# Changing a nanobody against a 2Fe-2S ferredoxin-type protein

Our target was a 2Fe-2S ferredoxin-type domain-containing protein from Bacillales.

Target sequence: MGKFNIHVQPDNRTIESKEGNSILDIASQNGVKIKVGCKGGGCGICKIQVLEGEVERGITSRSVLSLEEIEQGYALSCKAEPKSDVVITYNRK

Starting nanobody, numbered sequentially along the chain: QVQLVESGGGLVQAGGSLRLSCAASGSSGKLIIVGWYRQAPGKQRELVAVIIRGRPPEYADSVEGRSTISSDNAKNTVYLQLSSLKPEDTAVYYCNALYRDYDNPGRYEQYWGQGTQVTVSS

Every structure and outcome here came from a computer prediction of the complex, and nothing was measured at the bench.

## Round 1

We began with R107->G/Q110->K in the binder's CDR3, and predicted affinity fell sharply. R107 had formed a salt bridge with target D85, hydrogen-bonded to the backbone of K3 and rested against F4, while Q110 only grazed N12 and T14. The variant could not be placed reliably. Glycine has no side chain to do arginine's work, a plausible cause, though the lysine may have contributed.

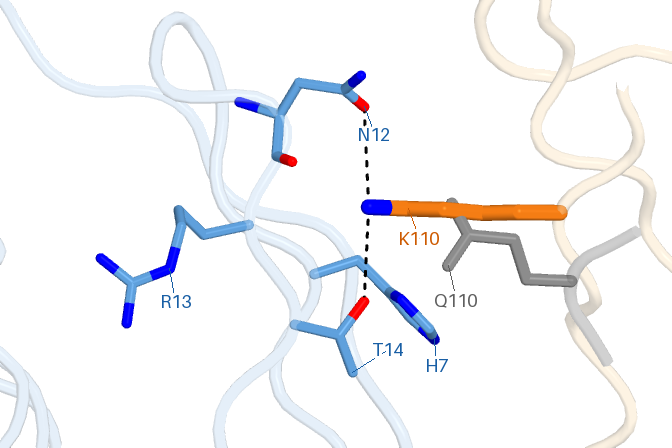
The binder's Q110->K change near target H7, N12, R13 and T14, with the old side chain gray, the new one orange and target residues blue. Each close-up shows one of several predicted models, with close polar atoms joined by dashes; the text follows the consensus of the predictions, so the two can differ.

## Round 2

R107->W/Y108->Q was also predicted to bind far worse. Binder Y108, in CDR3, had lain against target E52 and D85, hydrogen-bonding to the backbone of G53 and, through its own backbone, to D85. No dependable model of the new complex emerged. Giving up a positive charge and the neighboring tyrosine ring together may have unseated the loop.

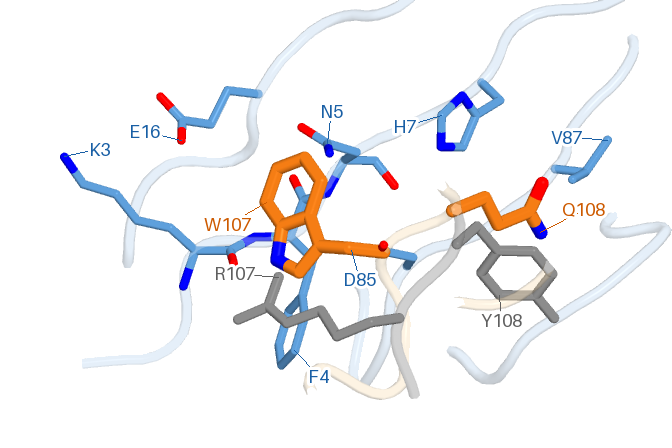
R107->W/Y108->Q laid onto the earlier design's pose, near target K3, F4, H7, D85 and V87.

## Round 3

With R55->N/N96->Q, we saw a predicted loss. In the binder's CDR2, R55 had leaned on target L51, and N96 in CDR3 had hydrogen-bonded to N12. Asparagine is much shorter than arginine, and glutamine puts its amide one carbon farther out than asparagine does. Either could have spoiled the fit, but the variant's position was too uncertain to tell.

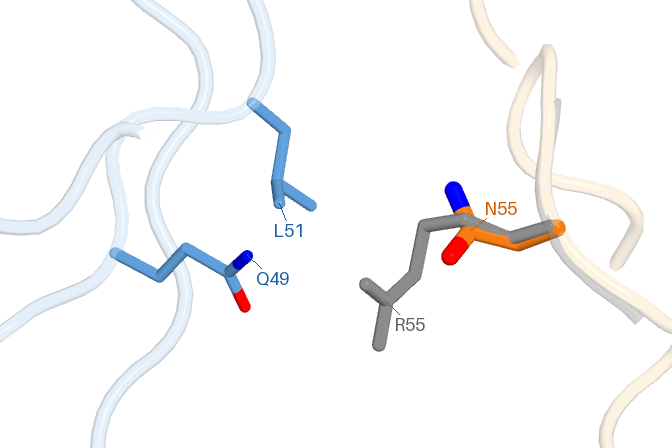
R55->N laid onto the earlier design's pose, beside target Q49 and L51.

## Round 4

Next came E58->I/R107->W, predicted to be severely damaging. Binder E58, in CDR2, had only brushed target P10, whereas R107 held K3, F4 and D85. Again there was no trustworthy placement. Every replacement of R107 had now accompanied a large predicted loss, which suggested that its salt bridge mattered in the starting design, although it was never changed alone.

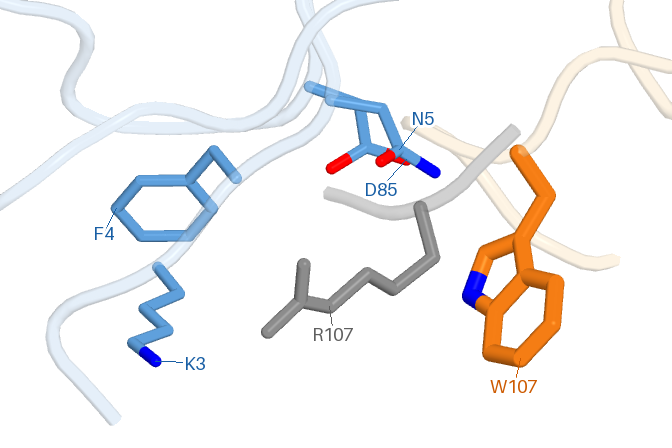
R107->W beside target K3, F4, N5 and D85.

## Round 5

For R55->E/Y108->W, predicted affinity dropped steeply. The binder lost its well-defined position, so we could not see what replaced the contacts of R55 with target L51, or of Y108 with E52, G53 and D85. Glutamate reversed a charge near an acidic stretch of the target, and tryptophan may have been too bulky for the tyrosine's place.

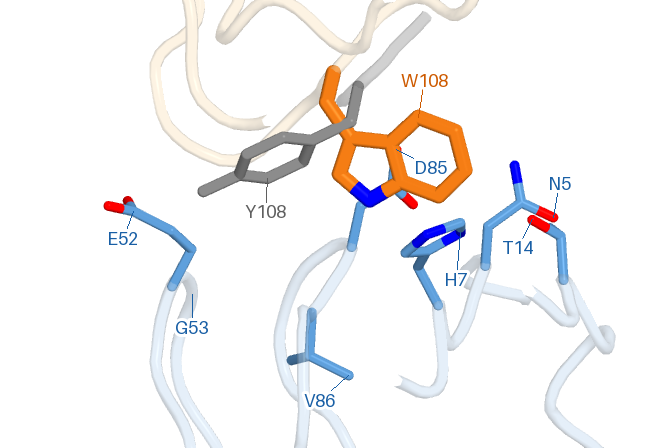
Y108->W among target H7, E52, G53, D85 and V86.

## Round 6

I33->P/D101->S was predicted to be tolerated, with no clear gain. In CDR1, binder I33 had sat against target Q9 and V87, while proline scarcely reached Q9. Position 101 in CDR3 had no lasting contact in either form.

Elsewhere, binder K30 gained a salt bridge with target E52, V50 met P10, I52 moved from Q9 to P10, and R55 left L51. These gains and losses may have balanced. The starting design remained the current lead.

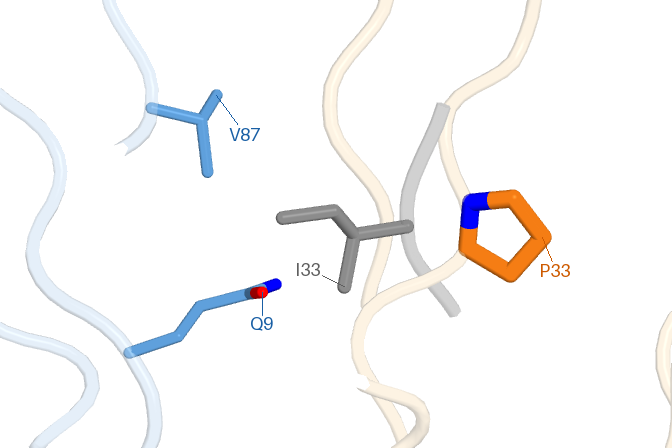
I33->P next to target Q9 and V87.

## Round 7

I52->L/Y108->F brought a large predicted gain. In CDR2, binder I52 had touched target Q9, whereas leucine lay against L51 and V87. Binder F108 gave up the hydrogen bond to G53 but kept E52 and D85, including its backbone bond to D85, and added V86 and V87. Binder K30 also formed a salt bridge with E52.

Both new side chains thus found nonpolar partners, and burying that surface probably outweighed the lost hydrogen bond. We could not divide the credit between them, and both went forward into the current lead.

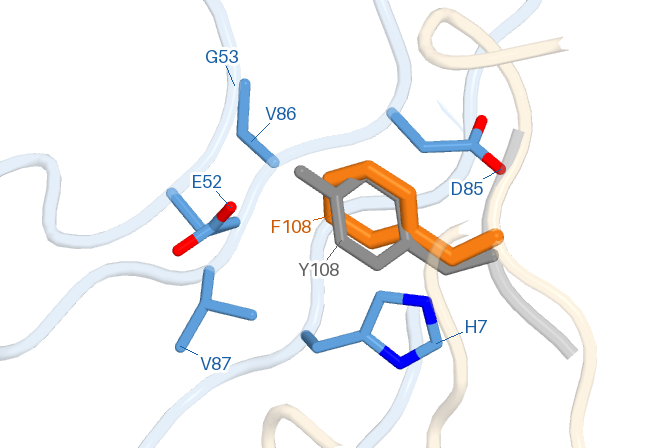
Y108->F among target H7, E52, G53, D85, V86 and V87.

## Round 8

Predicted affinity rose with I33->S/P105->Y. Binder S33 traded isoleucine's contacts with target Q9 and V87 for a hydrogen bond to Q9, a natural pairing of hydroxyl and amide. Position 105 in CDR3 made no persistent contact before or after, so any effect there was presumably indirect.

Around them, binder K30 settled against target E52, I32 reached V87, and framework Y37 hydrogen-bonded to the backbone of P10. Binder R55 left L51, L98 left H7, and G106 lost its backbone bond with D85. Neither change was tested alone, and the pair joined the current lead.

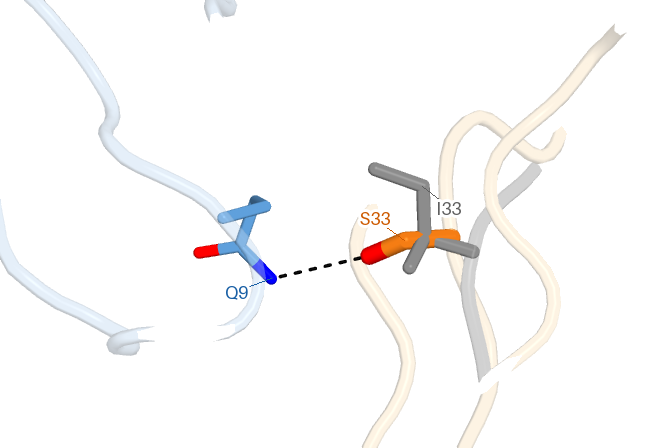
I33->S beside target Q9, with the old binder laid onto the new pose.

## Round 9

Y59->F/L98->N was predicted to bind much worse than the current lead. Binder L98, in CDR3, had covered target Q9 and V87; asparagine hydrogen-bonded to Q9 but let go of V87. In CDR2, F59 skimmed K93, where tyrosine had made no regular contact.

Binder F108 shifted toward Q9 and lost its packing against E52 and D85, Y37 loosened from N12, and L52 picked up P10. A polar group at 98 may have been a poor substitute for nonpolar cover over the valine.

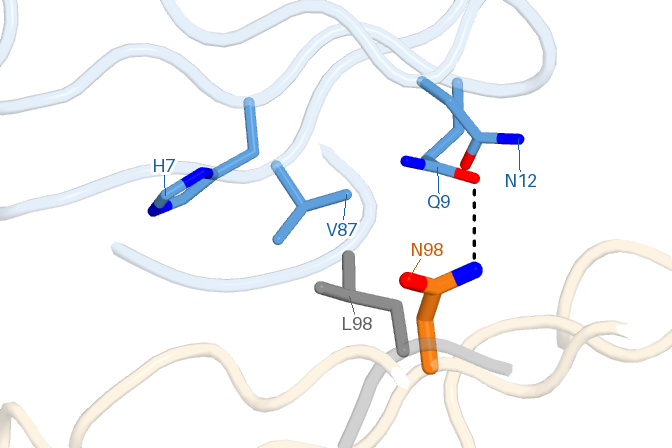
L98->N near target H7, Q9, N12 and V87.

## Round 10

L52->I/F108->Y restored two starting residues, and the result was a predicted loss. Binder L52 had by now been touching target Q9, L51 and T89, and isoleucine missed T89. Tyrosine kept the contacts of F108 with H7, E52 and V87 but dropped D85 and V86. Binder K30 also lost its packing against E52, and I32 left V87. The thinner contact agreed with what round 7 had suggested.

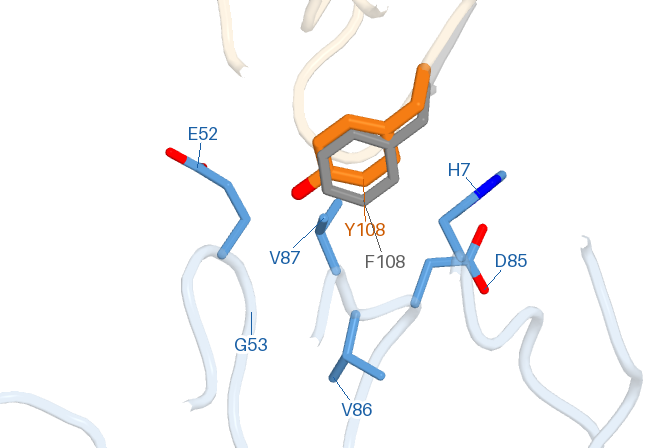
F108->Y among target H7, E52, G53, D85, V86 and V87.

## Round 11

L98->F/F108->Y left predicted affinity about the same. Binder F98 kept target Q9 and V87 and extended to H7. Y108 again lacked D85 and V86, and R100 in CDR3 no longer lay against E52. Either the larger ring at 98 compensated for the tyrosine, or the isoleucine had caused much of the predicted loss in round 10. The current lead stayed.

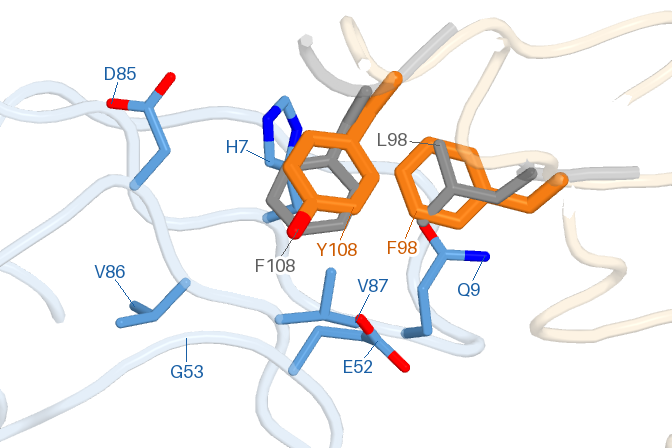
L98->F/F108->Y with target H7, Q9, E52, D85, V86 and V87.

## Round 12

The pair I32->L/Q110->D was predicted to be neutral and was not kept. In CDR1, binder L32 held on to target E52 but lost isoleucine's contact with V87. Binder Q110 had rested against N12, and aspartate hydrogen-bonded to it instead, while Y37 lost its own bond to N12. The target's asparagine seemed simply to have exchanged partners.

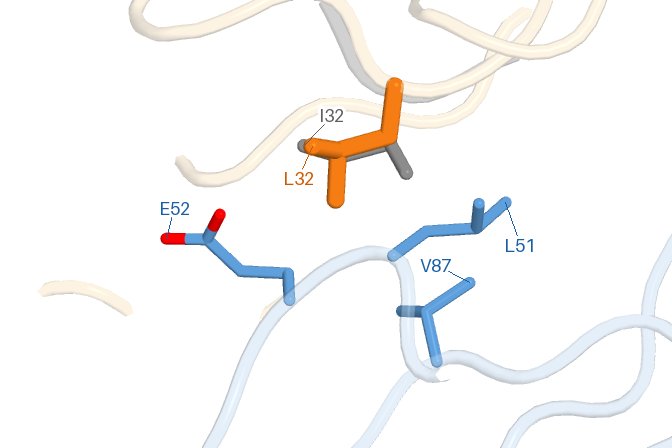
I32->L beside target L51, E52 and V87.

## Round 13

A large predicted loss followed R100->Q/F108->R. Binder R100 had lain along target E52 and formed a salt bridge with it, while F108 spanned H7, E52, D85, V86 and V87. The variant had no convincing docked arrangement. Glutamine could not supply the charge, and arginine, despite the acids nearby, was probably ill suited to a site lined with valines.

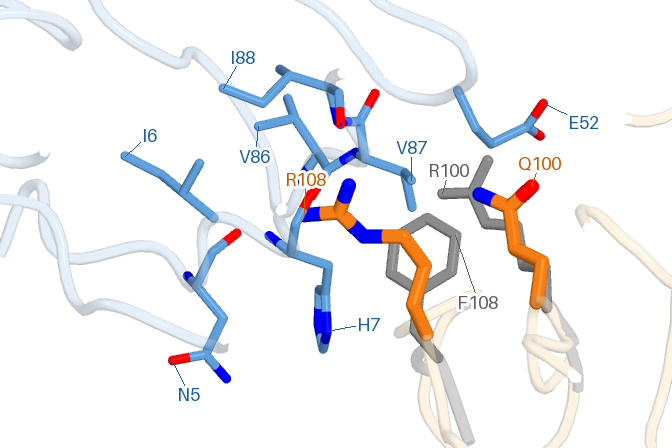
R100->Q/F108->R laid onto the earlier design's pose, near target H7, E52, V86 and V87.

## Round 14

Predicted affinity fell with L52->M/R100->Y. Binder M52 kept leucine's partners, target Q9, L51 and T89. Y100 gave up the salt bridge but lay against E52, G53 and D85, hydrogen-bonding to S84 and the backbone of D85.

Binder I32 gained L51, L98 gained H7, and Y37 moved a hydrogen bond from N12 to Q9, while F108 lost E52 and V86. The new contacts apparently did not repay the missing charge and the disturbed phenylalanine, though methionine may have shared the blame.

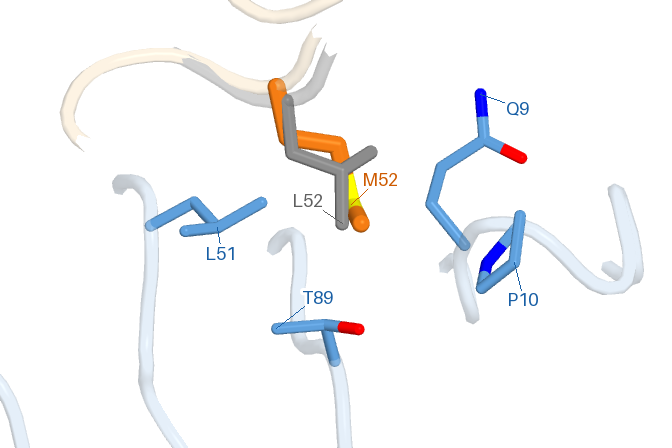
L52->M among target Q9, P10, L51 and T89.

## Round 15

I32->K/L52->V was predicted to be highly damaging. Binder I32 had touched target E52 and V87, and L52 had bridged Q9, L51 and T89. With no credible model of the variant bound, we could only infer why. Lysine might have paired with E52, but it also brought a charge beside V87, and valine may have been too short to fill leucine's place.

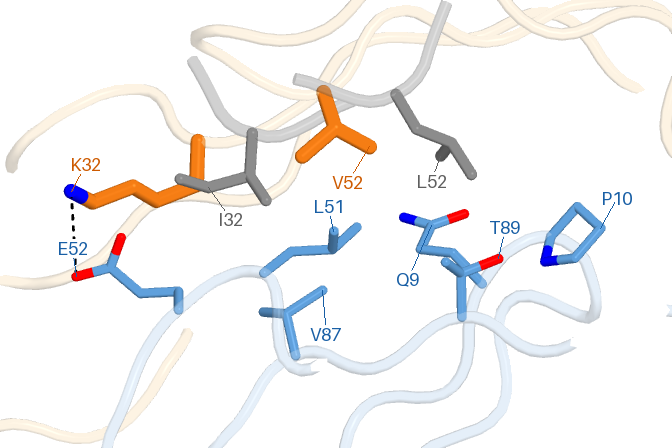
I32->K/L52->V with target Q9, L51, E52, V87 and T89.

## Round 16

With R55->Q/N96->V, the binder was predicted to bind far worse. Binder R55 had hydrogen-bonded to target Q49 and leaned on T89, and glutamine kept only the hydrogen bond. N96 had lightly touched Q9 and N12, valine just N12, and framework W112 lost its contact with N12. These modest differences did not readily explain so large a drop.

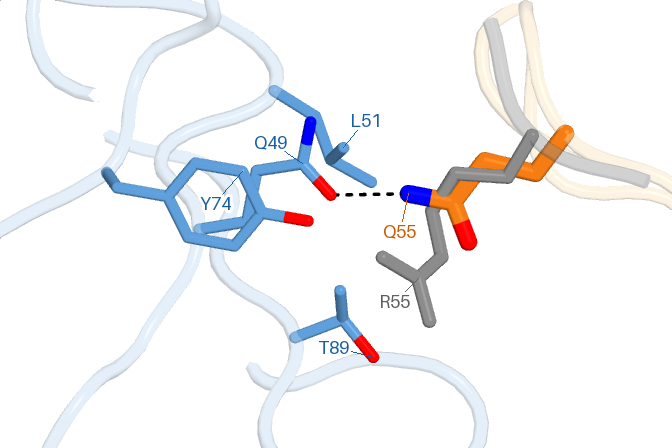
R55->Q near target Q49, L51, Y74 and T89.

## Round 17

E58->P/R100->I made predicted affinity plunge. In the current lead, binder E58 formed a salt bridge with target R92, and R100 formed one with E52. Neither replacement could pair with a charge, and proline may also have strained the CDR2 backbone. The variant's placement was uncertain, so these remained inferences.

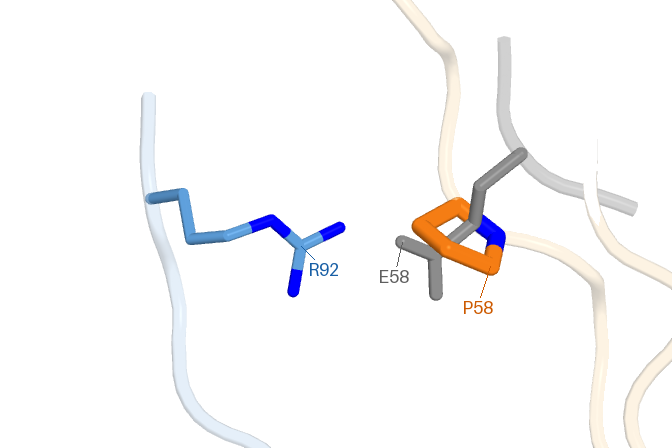
E58->P laid onto the earlier design's pose, beside target R92.

## What the predictions favored

The best design came from round 8 and carried I33->S/I52->L/P105->Y/Y108->F. It had a confidently modelled interface and was predicted to bind far better than the start.

Final sequence: QVQLVESGGGLVQAGGSLRLSCAASGSSGKLISVGWYRQAPGKQRELVAVILRGRPPEYADSVEGRSTISSDNAKNTVYLQLSSLKPEDTAVYYCNALYRDYDNYGRFEQYWGQGTQVTVSS

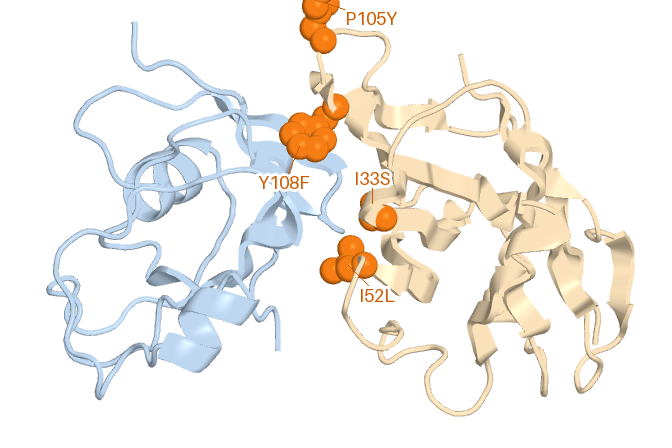
The whole final complex, with the target pale blue, the binder pale orange and the side chains that differ from the start as orange spheres.

So what did this target want? Because changes came in pairs, each preference was an inference. The predictions favored nonpolar cover over the strands bearing target L51, V86, V87 and T89. On the binder, that meant leucine at 52, phenylalanine at 108, leucine at 98 and isoleucine at 32. Phenylalanine at 98 with tyrosine at 108 was tolerated, as was leucine at 32.

Around that patch, they favored complementary charges: binder K30 and R100 against target E52, and E58 against R92. Polar partners completed the interface, with binder S33 at target Q9, R55 at Q49, and Y37 at P10 and N12, supported by framework L47 and V50 on P10 and W112 on N12.

The predictions argued against asparagine at binder position 98, lysine at 32, glutamine, arginine or tryptophan at 108, and isoleucine, valine or methionine at 52. Every variant that replaced R55, E58, N96 or R100 was predicted to bind worse, as were those replacing R107 in the starting design. Above all, they favored keeping the nonpolar patch covered and its neighboring charges paired, even when a change offered extra hydrogen bonds.